Client: The target is a B30.2/SPRY domain-containing protein from Percomorphaceae.

Target sequence: MSYLQSVQSSNIHLPPPTKDWTKVSVPPASYEGTVRRAVVQLEETLSKKFNKLVTEAELKRIQKFAVDVTLDPVTAHPKLILSDDGKQVKHGNVKKNLPNIPERFSLEPCVLAKQSFSSGIFYFEVEVKGKTEWDLGVARESITRKGLITLSRGDGYWTIWLRKGNKYEAIDDPSVILPLKSRPQKVGVFVDYEEGLVSFYDVDAAALIYSFTGCSFTEKLFPYFFPGLNYGGKNSAPLIISPVRIN

Starting minibinder: MDERRRRFPLSPRARRTLEEVDALLQAGDDDPENRARAREIIEEGLAALDDDDEREQLIVLLREYQPR

In silico complex, binder last:
Amino acid sequence: MSYLQSVQSSNIHLPPPTKDWTKVSVPPASYEGTVRRAVVQLEETLSKKFNKLVTEAELKRIQKFAVDVTLDPVTAHPKLILSDDGKQVKHGNVKKNLPNIPERFSLEPCVLAKQSFSSGIFYFEVEVKGKTEWDLGVARESITRKGLITLSRGDGYWTIWLRKGNKYEAIDDPSVILPLKSRPQKVGVFVDYEEGLVSFYDVDAAALIYSFTGCSFTEKLFPYFFPGLNYGGKNSAPLIISPVRIN
Amino acid sequence: MDERRRRFPLSPRARRTLEEVDALLQAGDDDPENRARAREIIEEGLAALDDDDEREQLIVLLREYQPR
Repeated sequence: MSYLQSVQSSNIHLPPPTKDWTKVSVPPASYEGTVRRAVVQLEETLSKKFNKLVTEAELKRIQKFAVDVTLDPVTAHPKLILSDDGKQVKHGNVKKNLPNIPERFSLEPCVLAKQSFSSGIFYFEVEVKGKTEWDLGVARESITRKGLITLSRGDGYWTIWLRKGNKYEAIDDPSVILPLKSRPQKVGVFVDYEEGLVSFYDVDAAALIYSFTGCSFTEKLFPYFFPGLNYGGKNSAPLIISPVRIN
Repeated sequence: MDERRRRFPLSPRARRTLEEVDALLQAGDDDPENRARAREIIEEGLAALDDDDEREQLIVLLREYQPR
């Protein structure tokens, strides 16, 4: 009884049914052909508006699971520059003389949040405005700190990235090229630990970017950040963990 | 002179490595053989380079050409 109710309550939204107008054959240059094309165009418009409303409602719901996320300077690679409030990170040109403790990324310029999660639902938002390269998402506790990163779902990363200013990719297995129509300025990261779900949203567009599904989480998950290299100033804007606005 | 100065002054070895990878992948960036060859070129460059900034660029680039 409770098992079936639990499964039903977690079902994904299905798109509304649409009529198959493609089987209608009309003569060329007829009033019926003009009406047929107008109906198809209206159905496409209504379908787009409906999907937008659904995603807007979903985003408002998941934003209520917002958690405070602050960067952990103990884990930060020595070339990263973190703001005093732990909300901003960028790549610098100077390697600081910091202790090479086990938790610190010593080779790849990455950083984790202080907060970790081993159950439940959580959400956070990151501004990526003005950046040409970055990774963000979540990683399991046991990821390597001292060597090269294999940034993959199988190695405990659930991330999306931007490369070369316009190449977005979800680092799934296999990786998925993301044909985003516009540049996200703020990315929302949603995790449902029990359901094995990590989803990414373009917050301003209220649009789903990507969902990792069927994930098997067995460790603590940490928000994970790579601000990209600064490229002599071309990528000097920081990643900013922003407050989540509710409505 | 105008403002088109280079923002990433690279050694000749580092520049050659990046140019070889770029040329190879313009020939077919989803081709598994091209991706494997790109990894080899990047790893060879990493072995030959001493500069921290140049090595960082190749380390980050290597992530893009991990086995799929």

Consultant: Every structure and binding outcome discussed here is computed rather than measured.

Client: What do F to L at position 8 and R to P at position 63 do?

Consultant: Binder F8 has no steady contact, while R63 forms salt bridges with target E108 and D135 and rests against W161 and F226. The mutant is a poorer predicted binder, so the start remains the current lead. No reliable pose emerges. Proline removes the charge and may distort helix 3, though neither swap is isolated.

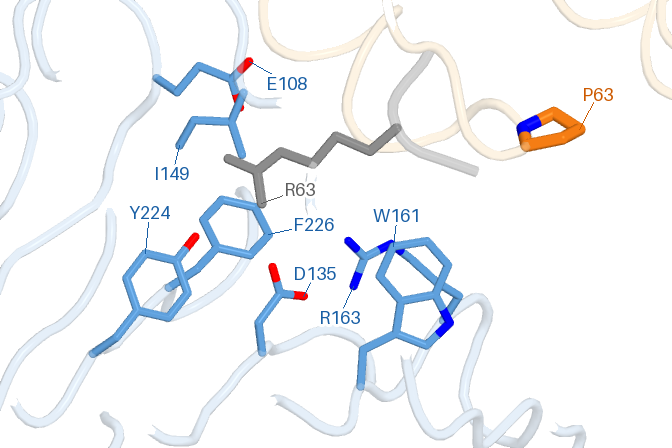
R to P at position 63, overlaid on the earlier pose, with the old side chain gray, the new orange, and target residues including E108 and D135 blue. Throughout, dashed lines are the polar contacts of just the one model drawn; the text counts only contacts that most of the models share.

Client: And E to R at position 56 with R to G at position 68?

Consultant: Binder E56 pairs with target K79 and hydrogen-bonds to H91; binder R68 pairs with target E169. This is a far poorer predicted binder. Its placement is uncertain, plausibly because both salt bridges go and arginine faces a positive lysine.

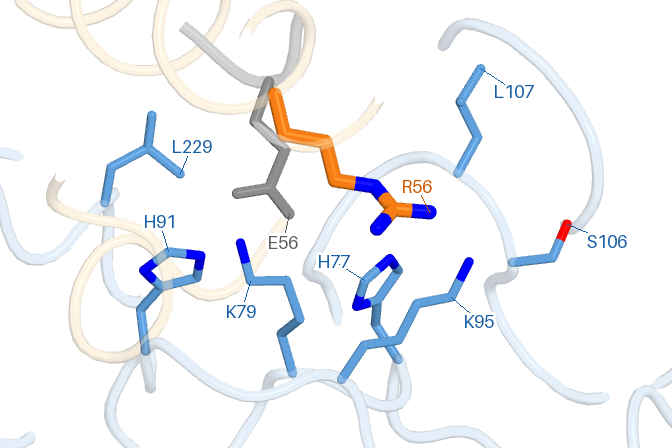
E to R at position 56, overlaid near target K79 and H91.

Client: What about E to D at position 56 with E to R at position 64?

Consultant: Binder E56 holds target K79 and H91, while binder E64 touches target W161 and pairs with R163. Predicted binding is about the same, and the current lead stays. In a shifted pose, D56 keeps the K79 bridge and R64 touches only W161, suggesting that the R163 bridge is dispensable.

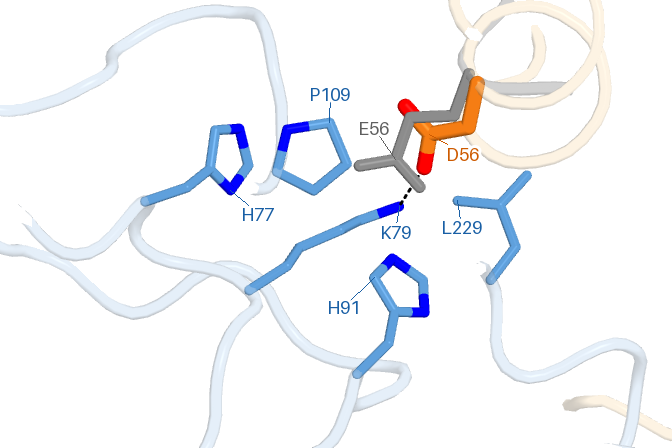
E to D at position 56, with target K79, H91 and L229.

Client: How about F to L at position 8 with L to R at position 62?

Consultant: Binder F8 lacks a steady partner, and L62 only grazes target L148. The result is a far better predicted binder, and both swaps enter the current lead. L8 still has no steady contact, but R62 settles against L148. Binder R63 gains target I149, L151 and a hydrogen bond to Y224, while binder E64 loses W161 and its R163 bridge. R62 may seat the helix better, though this pair cannot apportion credit.

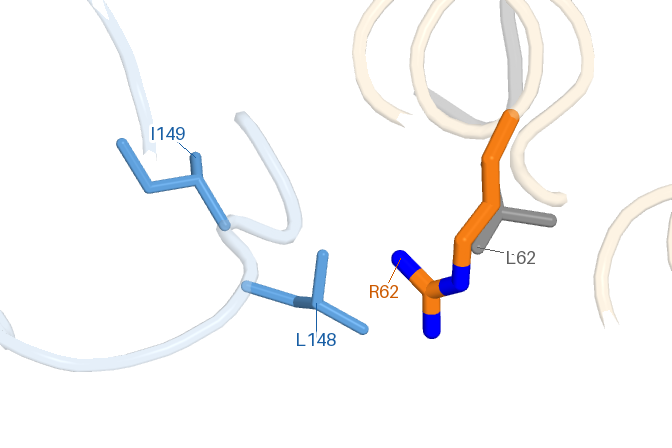
L to R at position 62, with target L148 and I149.

Client: And R to N at position 63 with Q to N at position 66?

Consultant: Binder R63 bridges target E108 and D135, and binder Q66 hydrogen-bonds to the backbone of target L151. This mutant is a much poorer predicted binder than the current lead. It has no dependable pose; asparagine is neutral and probably too short for either role.

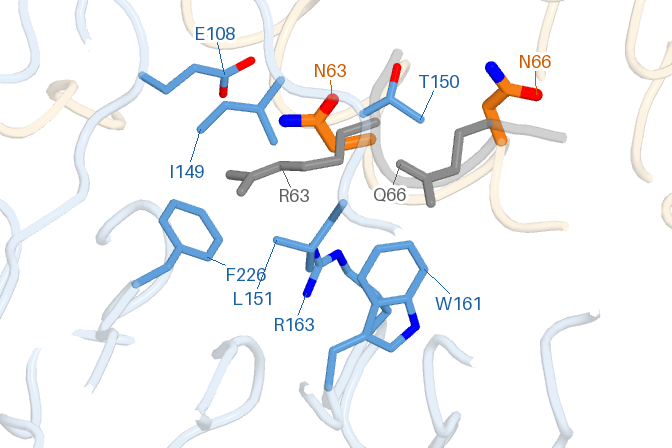
R to N at position 63 and Q to N at position 66, overlaid near target E108 and L151.

Client: What of D to E at position 53 with Y to Q at position 65?

Consultant: Binder D53 pairs with target K79, and binder Y65 hydrogen-bonds to target K164. The swaps give a poorer predicted binder. E53 only brushes target K79 and N93, and Q65 has no steady partner. Either loss could matter, and charge alone seems insufficient to keep the bridge at 53.

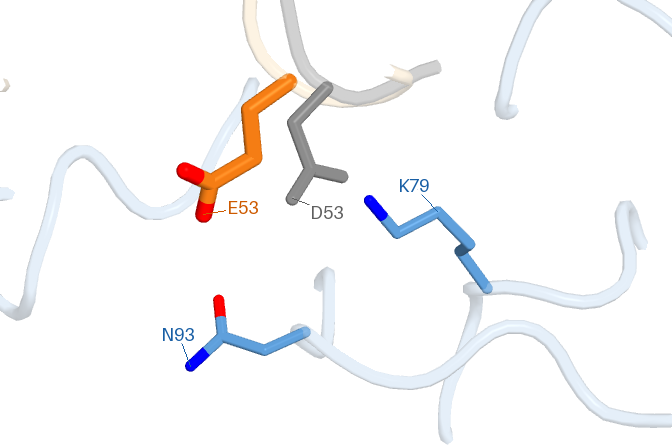
D to E at position 53, with target K79 and N93.

Client: And R to Y at position 68?

Consultant: Binder R68 pairs with target E169 and lies against S175. The mutant is a far poorer predicted binder. Tyrosine keeps neither contact, suggesting that the tail needs a positive charge to anchor it.

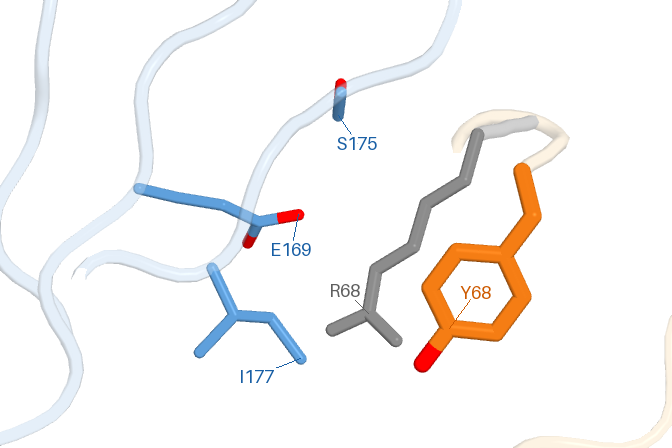
R to Y at position 68, with target E169 and S175.

Client: What about D to Y at position 52 with I to F at position 59?

Consultant: Binder D52 grazes target K95, while binder I59 nestles among target L107, E108 and L148. This is a much poorer predicted binder. No pose is convincing. Phenylalanine may crowd that niche, although the tyrosine could contribute.

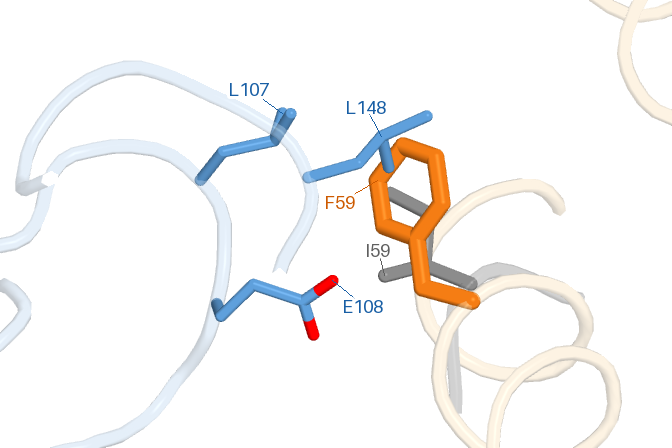
I to F at position 59, with target L107, E108 and L148.

Client: How does R to M at position 62 fare?

Consultant: Binder R62 lies against target L148. Methionine makes a far poorer predicted binder. Its placement is unresolved. Since leucine also made little contact here, hydrophobicity seems insufficient, and arginine's reach or charge may matter.

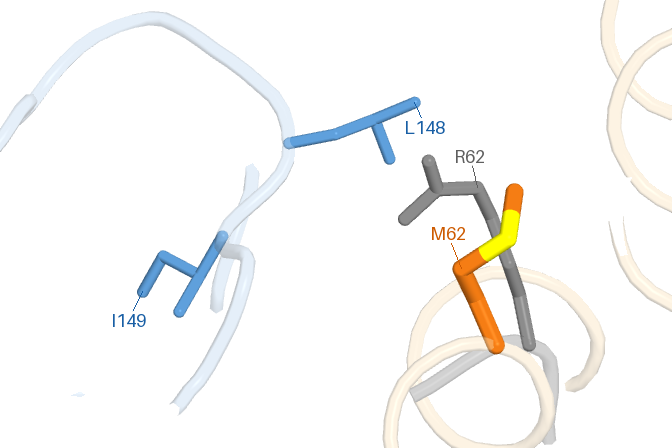
R to M at position 62, with target L148 and I149.

Client: And D to W at position 53?

Consultant: Binder D53 forms a salt bridge with target K79. The mutant is a much poorer predicted binder. It finds no reliable pose, probably because a bulky neutral ring cannot replace a small acid beside lysine.

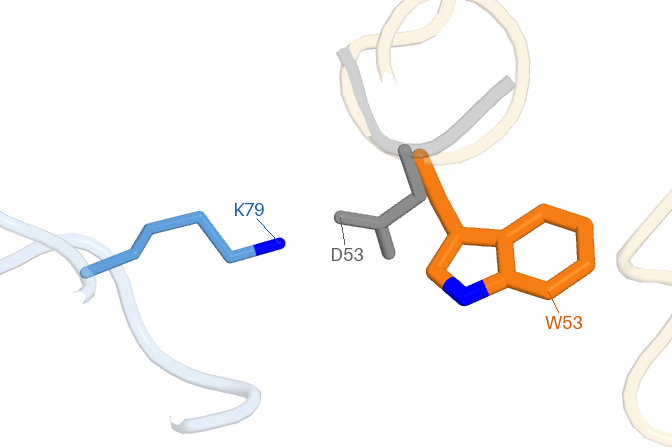
D to W at position 53, overlaid near target K79.

Client: What does R to F at position 5 do?

Consultant: Binder R5, in a loop, has no steady target contact. This swap yields a far better predicted binder and joins the current lead. F5 rests against target Y231, as L8 now does. Binder D2 pairs with target K164, which E64 gives up, and the backbone of binder E3 hydrogen-bonds to target K234. Aromatic packing likely draws this loop into the interface.

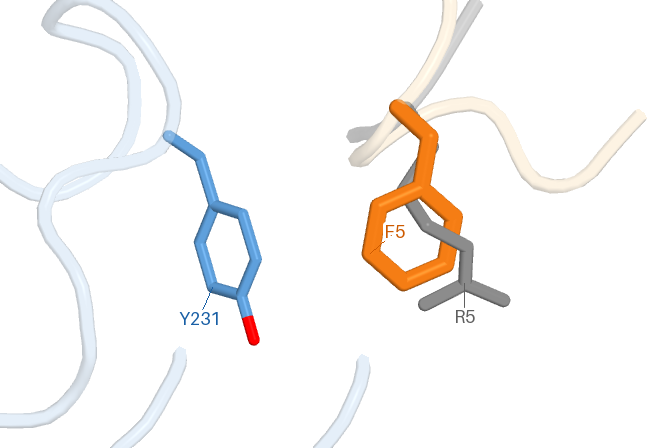
R to F at position 5, with target Y231.

Client: And R to S at position 63 with E to R at position 64?

Consultant: Binder R63 bridges target E108 and D135, while binder E64 touches target R163. Together the swaps make a far poorer predicted binder. No trustworthy pose appears. Because R64 was tolerated in an earlier mutant, losing R63 is the likelier cause.

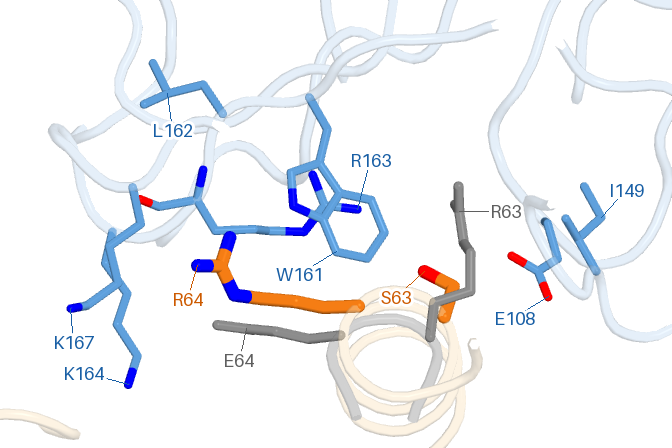
R to S at position 63 and E to R at position 64, overlaid near target E108 and R163.

Client: How about E to S at position 3 with L to Y at position 25?

Consultant: Binder E3 reaches target K234 through its backbone, and binder L25, on helix 1, has no steady contact. This is a better predicted binder and becomes the current lead. S3 keeps the backbone bond, while Y25 leans on target K164 and hydrogen-bonds to K167. Binder E64 replaces D2 as the partner of K164. Tyrosine's ring and hydroxyl plausibly help, but neither swap is isolated.

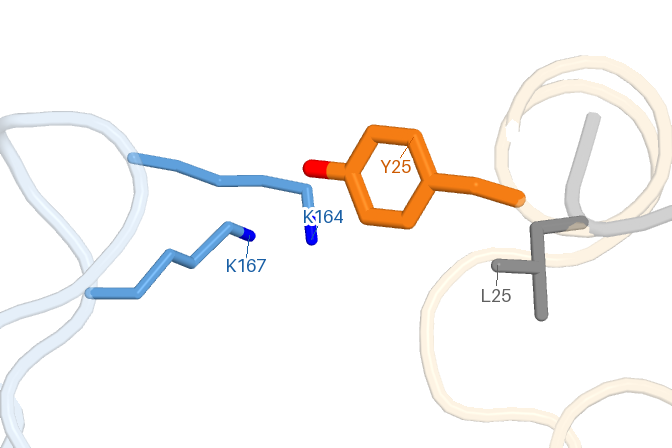
L to Y at position 25, with target K164 and K167.

Client: And Y to F at position 65?

Consultant: Binder Y65 now only skims target K164. The mutant is a far poorer predicted binder. Its pose is uncertain. The hydroxyl apparently matters, but the contacts do not explain so large a drop.

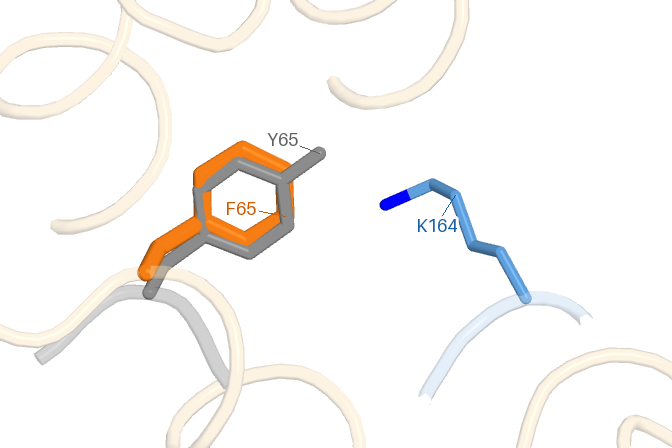
Y to F at position 65, overlaid near target K164.

Client: What of E to M at position 56 with Q to E at position 66?

Consultant: Binder E56 bonds with target K79 and H91; binder Q66 bonds with the target's L151 backbone and touches W161. The result is a much poorer predicted binder. M56 keeps its packing but loses the polar bonds, and E66 merely brushes target I149 and T150. Glutamate lacks glutamine's hydrogen-bond donor, so either swap could be responsible.

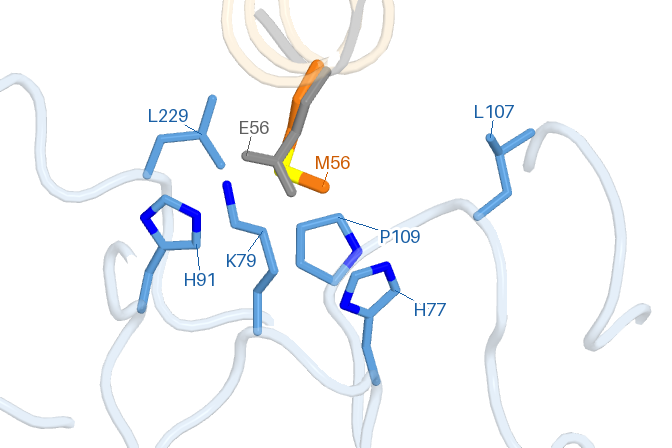
E to M at position 56, with target K79, H91 and P109.

Client: And Q to Y at position 66?

Consultant: Binder Q66 sits against target L151 and W161, bonding to the L151 backbone. Tyrosine gives a far poorer predicted binder. No pose is dependable, and the ring probably cannot reproduce the amide's fit.

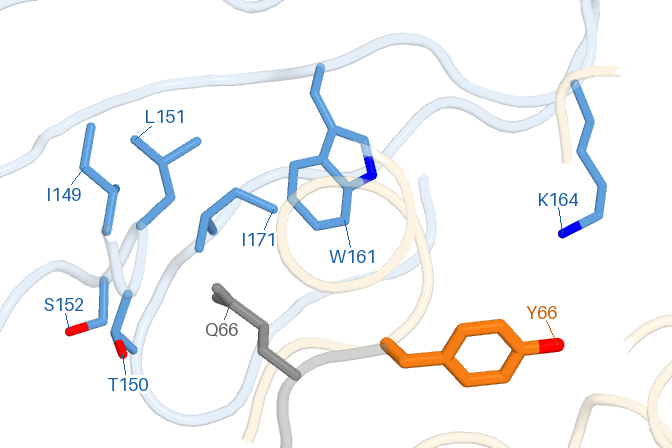
Q to Y at position 66, overlaid near target L151 and W161.

Client: Which design ranks highest overall?

Consultant: The one carrying S3, F5, L8, Y25 and R62. It is a far better predicted binder than the start, with a confidently modelled interface.

Its sequence: MDSRFRRLPLSPRARRTLEEVDALYQAGDDDPENRARAREIIEEGLAALDDDDEREQLIVLRREYQPR

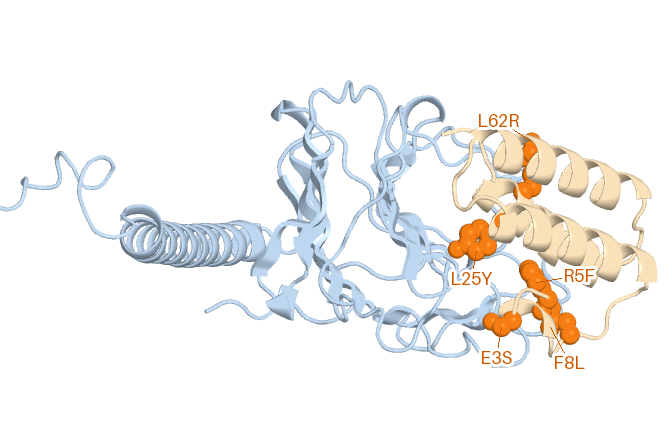
The final complex, with the target pale blue, the binder pale orange, and side chains that differ from the start as orange spheres.

Client: What does this target want from a binder?

Consultant: On helix 3, the predictions favor aspartate at 53 and an acid at 56 facing target K79, isoleucine at 59 and arginine at 62 against L148, and arginine at 63 for E108 and D135. They also favor tyrosine at 65, glutamine at 66 for the target's L151 backbone, and arginine at 68 for its E169. Phenylalanine at 5 extends the modelled interface to target Y231, and tyrosine at 25 probably helps at K164 and K167.

The predictions argue against removing the charges at 53, 62 and 68, dropping the hydroxyl at 65, or placing a ring at 66. Less certainly, since the evidence comes from paired swaps, they disfavor replacing R63, losing the acid at 56, or adding bulk at 59.